The target is a PemK family transcriptional regulator from Tissierellia, and the sequence shown may be one domain of it. The binder is a nanobody of 119 residues. Both chains are numbered sequentially from their first residue as shown, not by an antibody scheme.

Target sequence: MQINTFSIINVRFPYYDSRSRSMRFKKRPALVLRRENDSINADLTVLPVSSVTHRENLSVVYDVEVRKDLYPDLNLNRDVSYIRVHKPYTVNSSECVEVICEDIRIYEDLTKSILDKFEDFVGGIIESGRE

Starting binder sequence: QVKLQESGGGLVQPGESLTLSCAVSVRGFKVIIMGWYRQAPGKQREMVASINSILIPTYLDSVKGRFTVSRDNTKNTVKLQMNSLKPEDTAIYYCNAIAERDDEEYNYWGQGTQVTVSS

Co-folded model of the target and the binder:
Amino acid sequence: MQINTFSIINVRFPYYDSRSRSMRFKKRPALVLRRENDSINADLTVLPVSSVTHRENLSVVYDVEVRKDLYPDLNLNRDVSYIRVHKPYTVNSSECVEVICEDIRIYEDLTKSILDKFEDFVGGIIESGRE
Amino acid sequence: QVKLQESGGGLVQPGESLTLSCAVSVRGFKVIIMGWYRQAPGKQREMVASINSILIPTYLDSVKGRFTVSRDNTKNTVKLQMNSLKPEDTAIYYCNAIAERDDEEYNYWGQGTQVTVSS
């Protein structure tokens, strides 16, 4: 099995659980934008896929709403999720516990929206650095 | 119910090879990580190798290049090929499985199998 670009994966994250006073793990979906090399243990640049409990925390510009009923083949568990285009981060492929969608490009409208917003986000960083 | 059954340990000479095998019997669980730990007398248990459900392995630095972990998701078996064995590899080796049900993780251990590399 291999993690491809434009897949959605579940990533295993440690967190401290104050109730049990121990380190525990949870899964979070993430959209793979890039594999950094061809090795089996590769770093991946990903976008978080999150359910947001407080709407005031959403970015109207960079959060891409994903409704389960409109995008069923993404296999997301929540009725509404957000792909947070302004929050790229790195995970290693060994932290992946499953691939839940092999390729989001089956949804052309969603893919275009994500890529256009990512280009805008990165473009802002680049423009600022050239000023 | 989850059961782990290890096999393949034994006594070998330095430079020889062994293959450990572990069958993981699960009902109602998804096995997300399988692996091997070892514990030598007077030392802490340490991870030797692990492998996730998409077959990405992780190794202890001192065994990289000598040991290979593999996993069959159909049979829920994990194997450790141990090549170029050294006396410092002598330990009890434990099969480990991290299994999930209803978004809760459960950690399961085998009873251990002795590997002895004698000079």

Every pose and every outcome below is a structure prediction model's opinion of the interface; none was measured at the bench.

The starting design lays all three of its loops on the target. In CDR1, binder Lys30 forms a salt bridge with target Glu98, while Ile32 and Ile33 contact target Val97 and Arg12. In CDR2, the side chains of Asn52 and Ser53 hydrogen-bond to the target backbone at Ser93, Ser94, Cys96 and Val97. Ile54 and Ile56 cover a greasier patch around target Ile3, Ile40 and Cys96, and the backbone of Pro57 hydrogen-bonds to target Asn41. CDR3 brings acid to a basic strip: binder Glu100, Glu104 and Glu105 pair with target Lys27, Arg24 and Arg12. This design is the first parent sequence.

The first mutant is p.Ile54Phe/p.Ile56Leu/p.Ile98Val. In the parent sequence, binder Ile54 rests on target Ile3 and Cys96, Ile56 on target Ile40, Asn41, Ser93 and Ser94, and Ile98 only grazes target Arg12.

With these three replacements, the binder is predicted to hold the target far less firmly, and the parent sequence stays. The model finds no placement it trusts, so there are no new contacts to read. Phenylalanine is bulkier than isoleucine and may not fit, but the trio cannot be separated here.

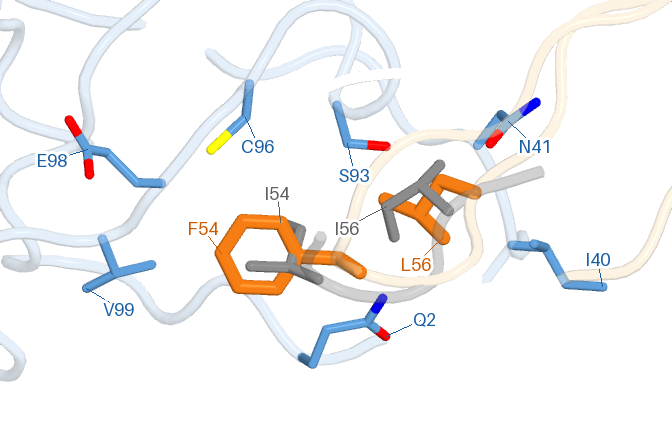
Binder p.Ile54Phe and p.Ile56Leu, old side chains gray and new ones orange, near target Ile40, Asn41, Ser93 and Cys96 in blue. The close-ups each come from a single predicted structure, whose polar contacts are dashed; the discussion ignores those that don't recur across predictions.

The next mutant carries p.Ile56Leu alone, in the middle of CDR2, where binder Ile56 touches target Ile40, Asn41, Ser93 and Ser94.

This binder is likely much looser than the parent sequence, by the model's estimate, and the replacement is dropped. Again the pose is unreliable. Leucine is as greasy as isoleucine but branches differently, so shape is a likelier culprit than polarity. This single replacement is enough for a large predicted loss.

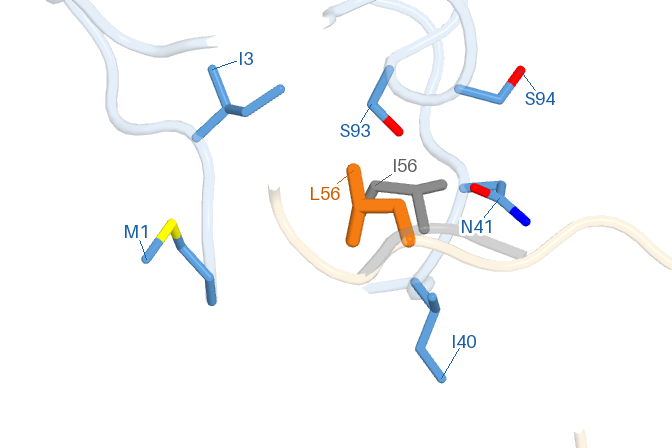
Binder p.Ile56Leu beside target Ile40, Asn41, Ser93 and Ser94.

In CDR3, p.Glu100Phe replaces a residue that both lies against target Lys27 and forms a salt bridge with it.

According to the prediction, p.Glu100Phe makes the binder about as good at holding the target as before, so the parent sequence is kept. Phe100 now covers target Lys26 and Lys27. Its broad aromatic contact probably makes up for the lost charge pair.

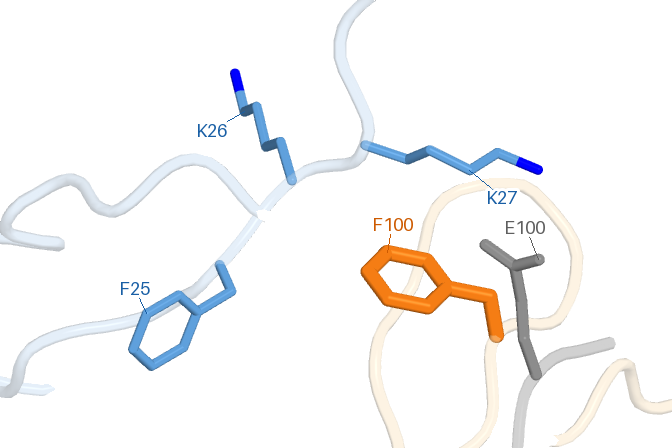
Binder p.Glu100Phe with target Phe25, Lys26 and Lys27.

The mutant p.Asn52Ser changes a CDR2 residue whose side chain hydrogen-bonds to the target backbone at Ser93, Ser94 and Cys96.

For this binder, p.Asn52Ser is predicted to hinder binding, by a plain margin, and it is not carried forward. No dependable pose emerges. Serine is still polar but shorter, and may not reach the same backbone groups.

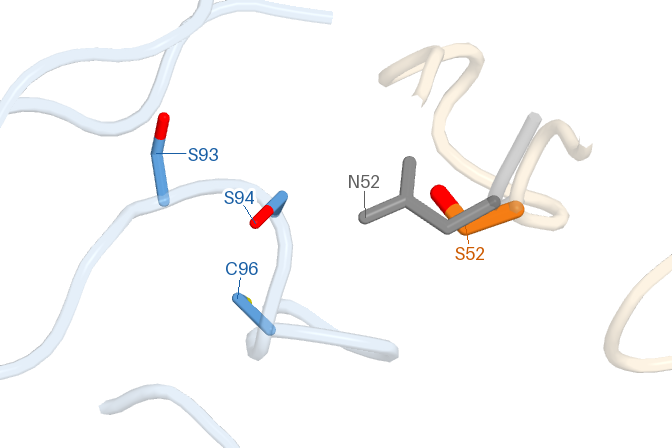
Binder p.Asn52Ser facing target Ser93, Ser94 and Cys96.

Late in CDR3, p.Glu105Trp removes the acid that forms a salt bridge with target Arg12.

The predicted affinity shows a plain loss for p.Glu105Trp, and the parent sequence stands. The model cannot settle where the mutant sits. Tryptophan is large and uncharged, so target Arg12 probably loses its charge partner.

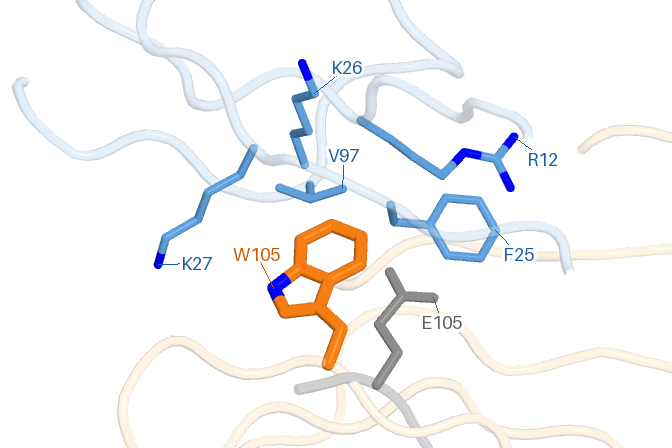
Binder p.Glu105Trp with target Arg12, Phe25, Lys26 and Lys27.

Two positions earlier, p.Asp103Tyr replaces an acidic residue that makes only slight contact with target Lys27.

With p.Asp103Tyr, the binder is predicted to hold the target less firmly, and the parent sequence remains. The mutant's pose is too uncertain to interpret. A likely reason is the loss of a negative charge near a lysine, in exchange for a much bigger side chain.

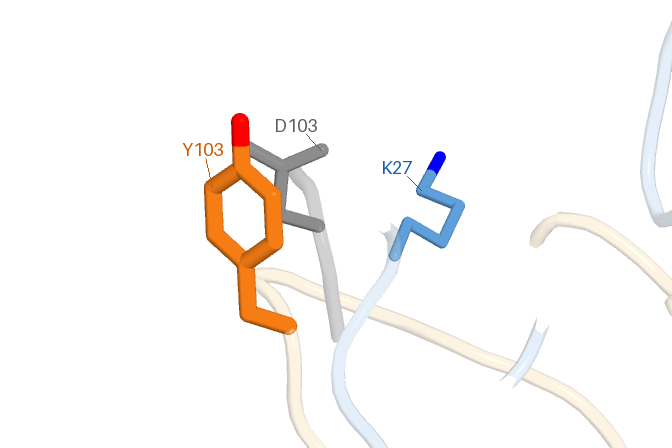
Binder p.Asp103Tyr near target Lys27.

The next mutant combines p.Leu55Gly/p.Ile56Val/p.Glu100Tyr. Binder Leu55 only brushes target Met1 and Ile40; Ile56 sits against target Ile40, Asn41, Ser93 and Ser94; Glu100 has its contact and salt bridge with target Lys27.

This binder is likely tighter than the parent sequence, by a plain predicted margin, so all three replacements are carried forward. Val56 keeps every contact of Ile56, Gly55 still grazes target Ile40, and Tyr100 spreads over target Lys26, Lys27 and Val97. Binder Ile33 loses its contact with target Arg12. The wider aromatic contact may help, but the three replacements arrive together and none can claim the credit.

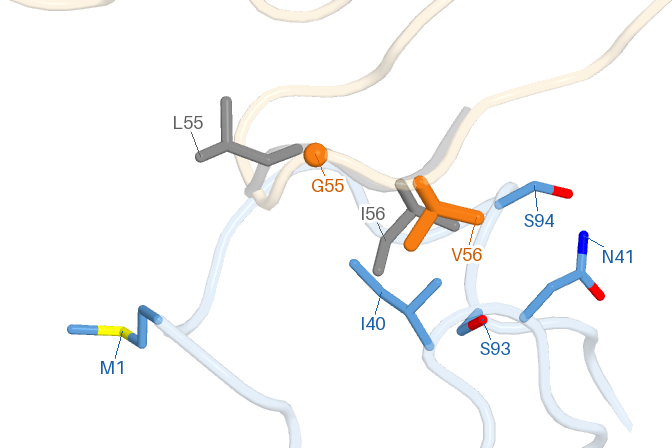
Binder p.Leu55Gly and p.Ile56Val beside target Met1, Ile40, Asn41, Ser93 and Ser94.

On this new parent sequence comes p.Ile54Trp/p.Val56Ile/p.Glu105Trp. Binder Ile54 now contacts target Met1, Ile3 and Cys96; Val56 covers target Ile40, Asn41, Ser93 and Ser94; Glu105 pairs with target Arg12 and also lies against target Phe25.

According to the prediction, this trio makes the binder much worse at holding the target, and none of it is kept. No pose earns the model's confidence. Loss of the acid opposite target Arg12 is one likely contributor, though the replacements are not separated.

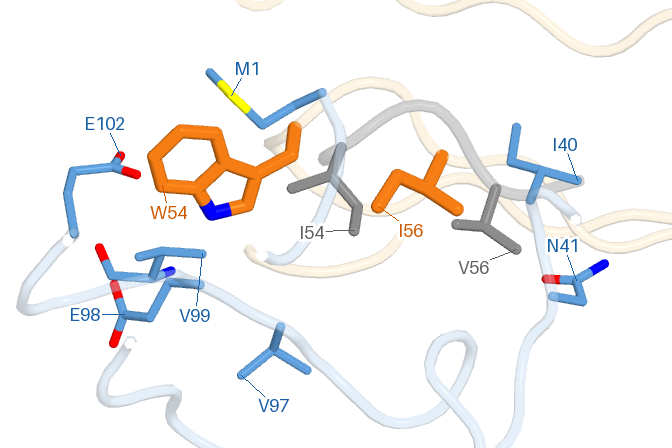
Binder p.Ile54Trp and p.Val56Ile near target Met1, Ile40, Asn41, Val97 and Glu98.

In CDR1, p.Ile32Leu alters a residue that contacts target Val97 alone.

For this binder, p.Ile32Leu is predicted to help binding by a large margin, and it joins the parent sequence. Leu32 reaches target Lys27, Val97 and Glu98. Binder Ile33 gains target Val97, and Ile54 gains target Glu98 and Val99, while Asn52 loses its bond to the Ser94 backbone and Tyr100 loses target Lys26. The wider nonpolar contact probably outweighs those losses.

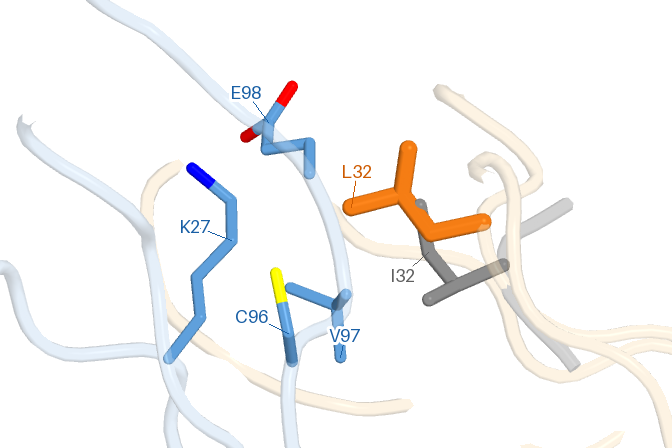
Binder p.Ile32Leu with target Lys27, Cys96, Val97 and Glu98.

The same position changes again in p.Leu32Asn, a polar side chain in place of the leucine that touches target Lys27, Val97 and Glu98.

The predicted affinity shows a plain gain for p.Leu32Asn, and Asn32 is carried forward. It contacts target Val97 only. Binder Tyr100 recovers target Lys26 and Glu104 now lies against target Tyr15, but Ile33 loses target Val97 and Ile54 loses target Glu98 and Val99. A polar residue may suit the charged neighbors, yet this mixed exchange of contacts does not really explain the gain.

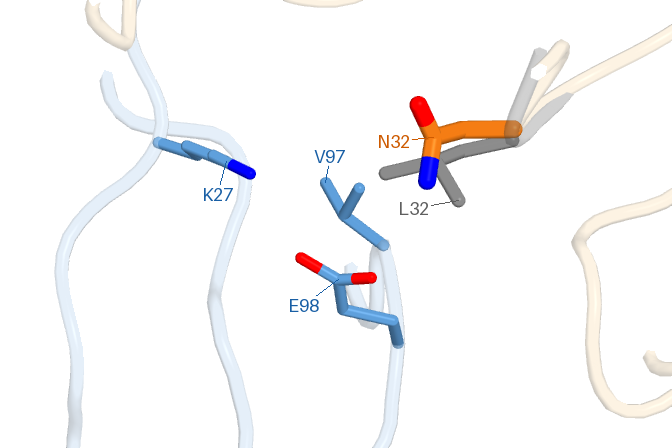
Binder p.Leu32Asn with target Lys27, Val97 and Glu98.

The mutant p.Ser53Gln/p.Tyr100Ala/p.Glu105Arg touches CDR2 and CDR3. The side chain of binder Ser53 hydrogen-bonds to the target Val97 backbone; Tyr100 covers target Lys26, Lys27 and Val97; Glu105 pairs with target Arg12, contacts target Phe25 and shares a backbone-to-backbone hydrogen bond with it.

With these replacements, the binder is predicted to hold the target far less firmly, and the parent sequence is unchanged. The interface is not reliably placed. Putting arginine opposite target Arg12 sets like charges together, a probable problem, but the shares of the three are unknown.

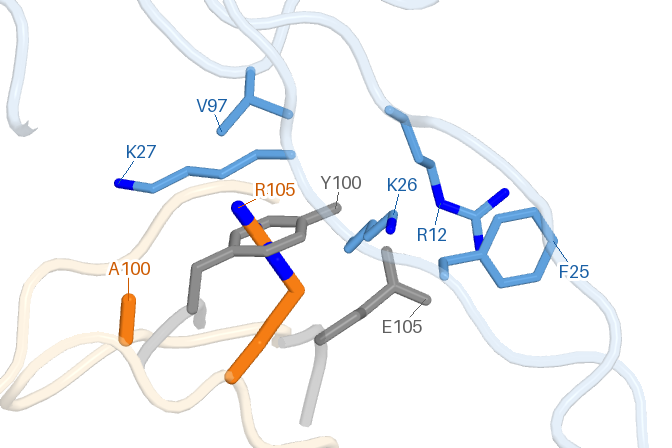
Binder p.Tyr100Ala and p.Glu105Arg, laid onto the earlier design's pose, near target Arg12, Phe25, Lys26, Lys27 and Val97.

Next, p.Tyr100Ala/p.Asp103Lys/p.Glu104Asp reworks CDR3. Binder Tyr100 has the contacts just described. Asp103 lies against target Lys27 and bonds to it backbone to backbone; Glu104 hydrogen-bonds to and contacts target Tyr15, and pairs with target Arg24.

This binder is likely much looser than the parent sequence, according to the model, and the trio is discarded. Ala100 touches only target Phe25, Lys103 moves its backbone bond to target Phe25, and Asp104 keeps the Arg24 salt bridge but loses Tyr15. Binder Asn32 leaves target Val97, and Glu105 gives up its backbone bond to Phe25. Smaller side chains at 100 and 104 probably cover less of the target, though the effects stay entangled.

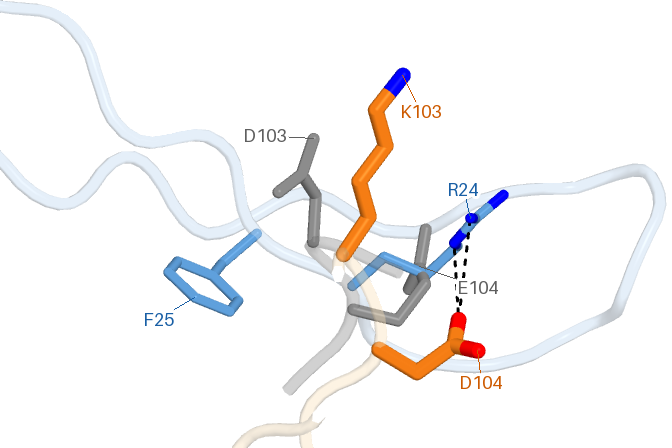
Binder p.Asp103Lys and p.Glu104Asp near target Arg24 and Phe25, with the old binder laid onto the new pose.

The mutant p.Tyr100Lys tests that CDR3 position by itself, replacing the tyrosine that lies over target Lys26, Lys27 and Val97.

According to the prediction, p.Tyr100Lys makes the binder much worse at holding the target, and Tyr100 stays. The model offers no trustworthy pose. A positive side chain beside two target lysines probably meets repulsion.

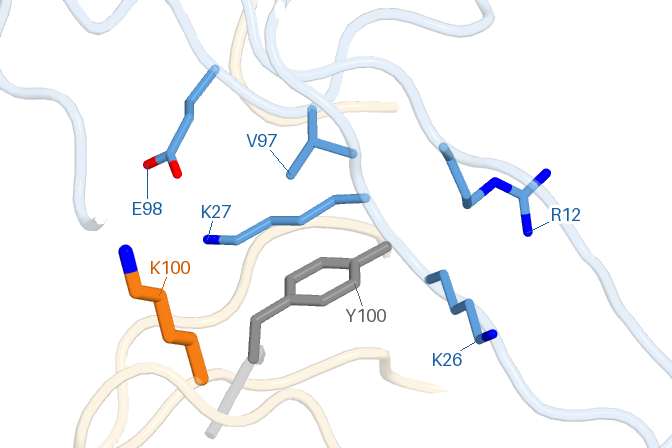
Binder p.Tyr100Lys with target Lys26, Lys27, Val97 and Glu98.

In CDR2, p.Ser53Thr replaces the serine whose side chain hydrogen-bonds to the target Val97 backbone.

For this binder, p.Ser53Thr is predicted to be roughly neutral, and the parent sequence keeps Ser53. Thr53 makes only light contact with target Val97 and Glu98, and the hydrogen bond is no longer seen. That bond probably contributes little on its own.

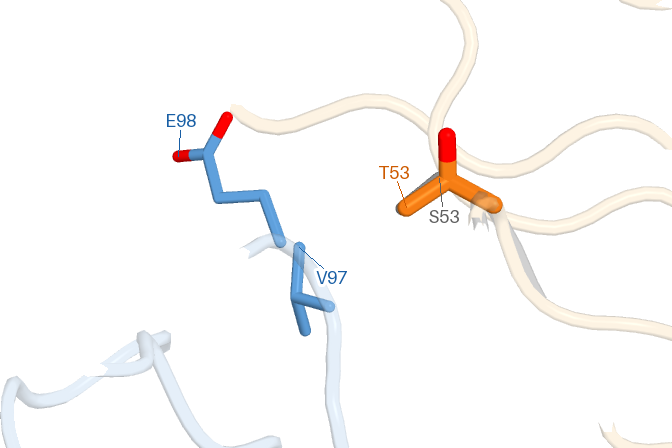
Binder p.Ser53Thr near target Val97 and Glu98.

The mutant p.Ser53Ile/p.Val56Asn/p.Asp103Lys spans CDR2 and CDR3. It replaces binder Ser53 with its Val97 backbone bond, Val56 with its cover over target Ile40, Asn41, Ser93 and Ser94, and Asp103 with its contact and backbone bond to target Lys27.

The predicted affinity shows a large loss for this mutant, and nothing is carried forward. Many contacts survive: Asn56 hydrogen-bonds to target Asn41 and Ser93, Lys103 keeps the backbone bond to Lys27, and binder Asn32 gains a bond to the Val97 backbone. But Lys103 now sits close to target Arg78, and that like-charge clash is a plausible cost, not an isolated one.

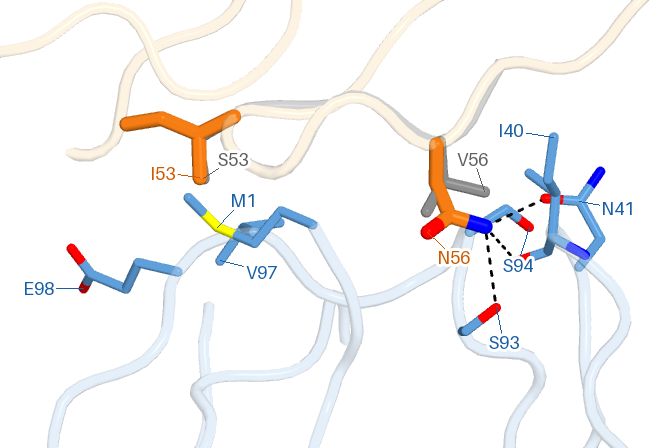
Binder p.Ser53Ile and p.Val56Asn with target Ile40, Asn41, Ser93, Ser94 and Val97.

With p.Tyr100Glu, an acid returns to the CDR3 position where Tyr100 covers target Lys26, Lys27 and Val97.

The binder is predicted to hold the target far less firmly with this replacement, and Tyr100 is retained. Glu100 regains a salt bridge with target Lys27 and touches Phe25, and binder Ile33 contacts target Arg12. However, Asp103 loses both its contact and its backbone bond with Lys27, and Glu104 loses its hydrogen bond to Tyr15. One charge pair probably cannot replace the tyrosine's broad aromatic contact here.

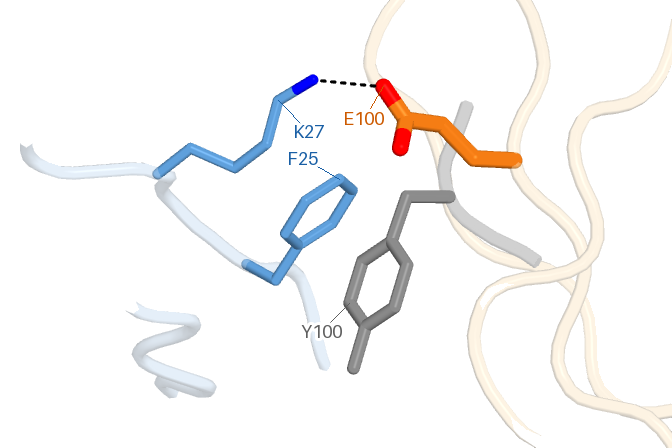
Binder p.Tyr100Glu near target Phe25 and Lys27, with the old binder laid onto the new pose.

The overall best is therefore the parent sequence that carries p.Ile32Asn/p.Leu55Gly/p.Ile56Val/p.Glu100Tyr relative to the start, with a large predicted improvement over it.

Final binder sequence: QVKLQESGGGLVQPGESLTLSCAVSVRGFKVNIMGWYRQAPGKQREMVASINSIGVPTYLDSVKGRFTVSRDNTKNTVKLQMNSLKPEDTAIYYCNAIAYRDDEEYNYWGQGTQVTVSS

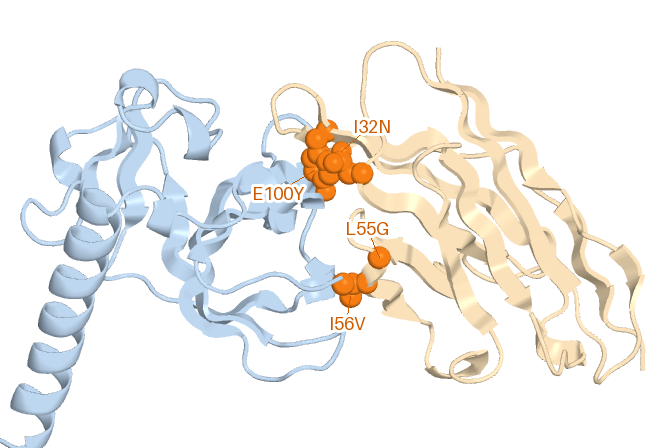
The whole final complex, target pale blue and binder pale orange, with the side chains that differ from the start shown as orange spheres.

What this target wants, as far as the predictions go, is a snug CDR2 and an acidic CDR3 with an aromatic residue at its start. At position 56 they favor a compact, branched valine; leucine alone costs a lot, while isoleucine and asparagine fail only in company. Asn52 is worth keeping for its bonds to the target backbone, since serine falls short. Position 53 accepts serine or threonine. Ile54 is the safe choice, as phenylalanine and tryptophan appear only in losing combinations. Gly55 arrives within a winning set, so its own value is unknown.

In CDR3, Tyr100 is favored over lysine and glutamate in the improved design, although phenylalanine merely matches glutamate in the original one. Acids at 103, 104 and 105 suit target Lys27, Arg24 and Arg12: tyrosine at 103 and tryptophan at 105 each lose alone, and basic replacements there appear only in losing groups. At position 32, asparagine is preferred to leucine, and leucine to isoleucine, for reasons the contacts leave partly open. Lys30, facing target Glu98, is never varied and is best left alone. Above all, the predictions advise against adding positive charge near the target's basic strip, or trading a good fit in CDR2 for bulk.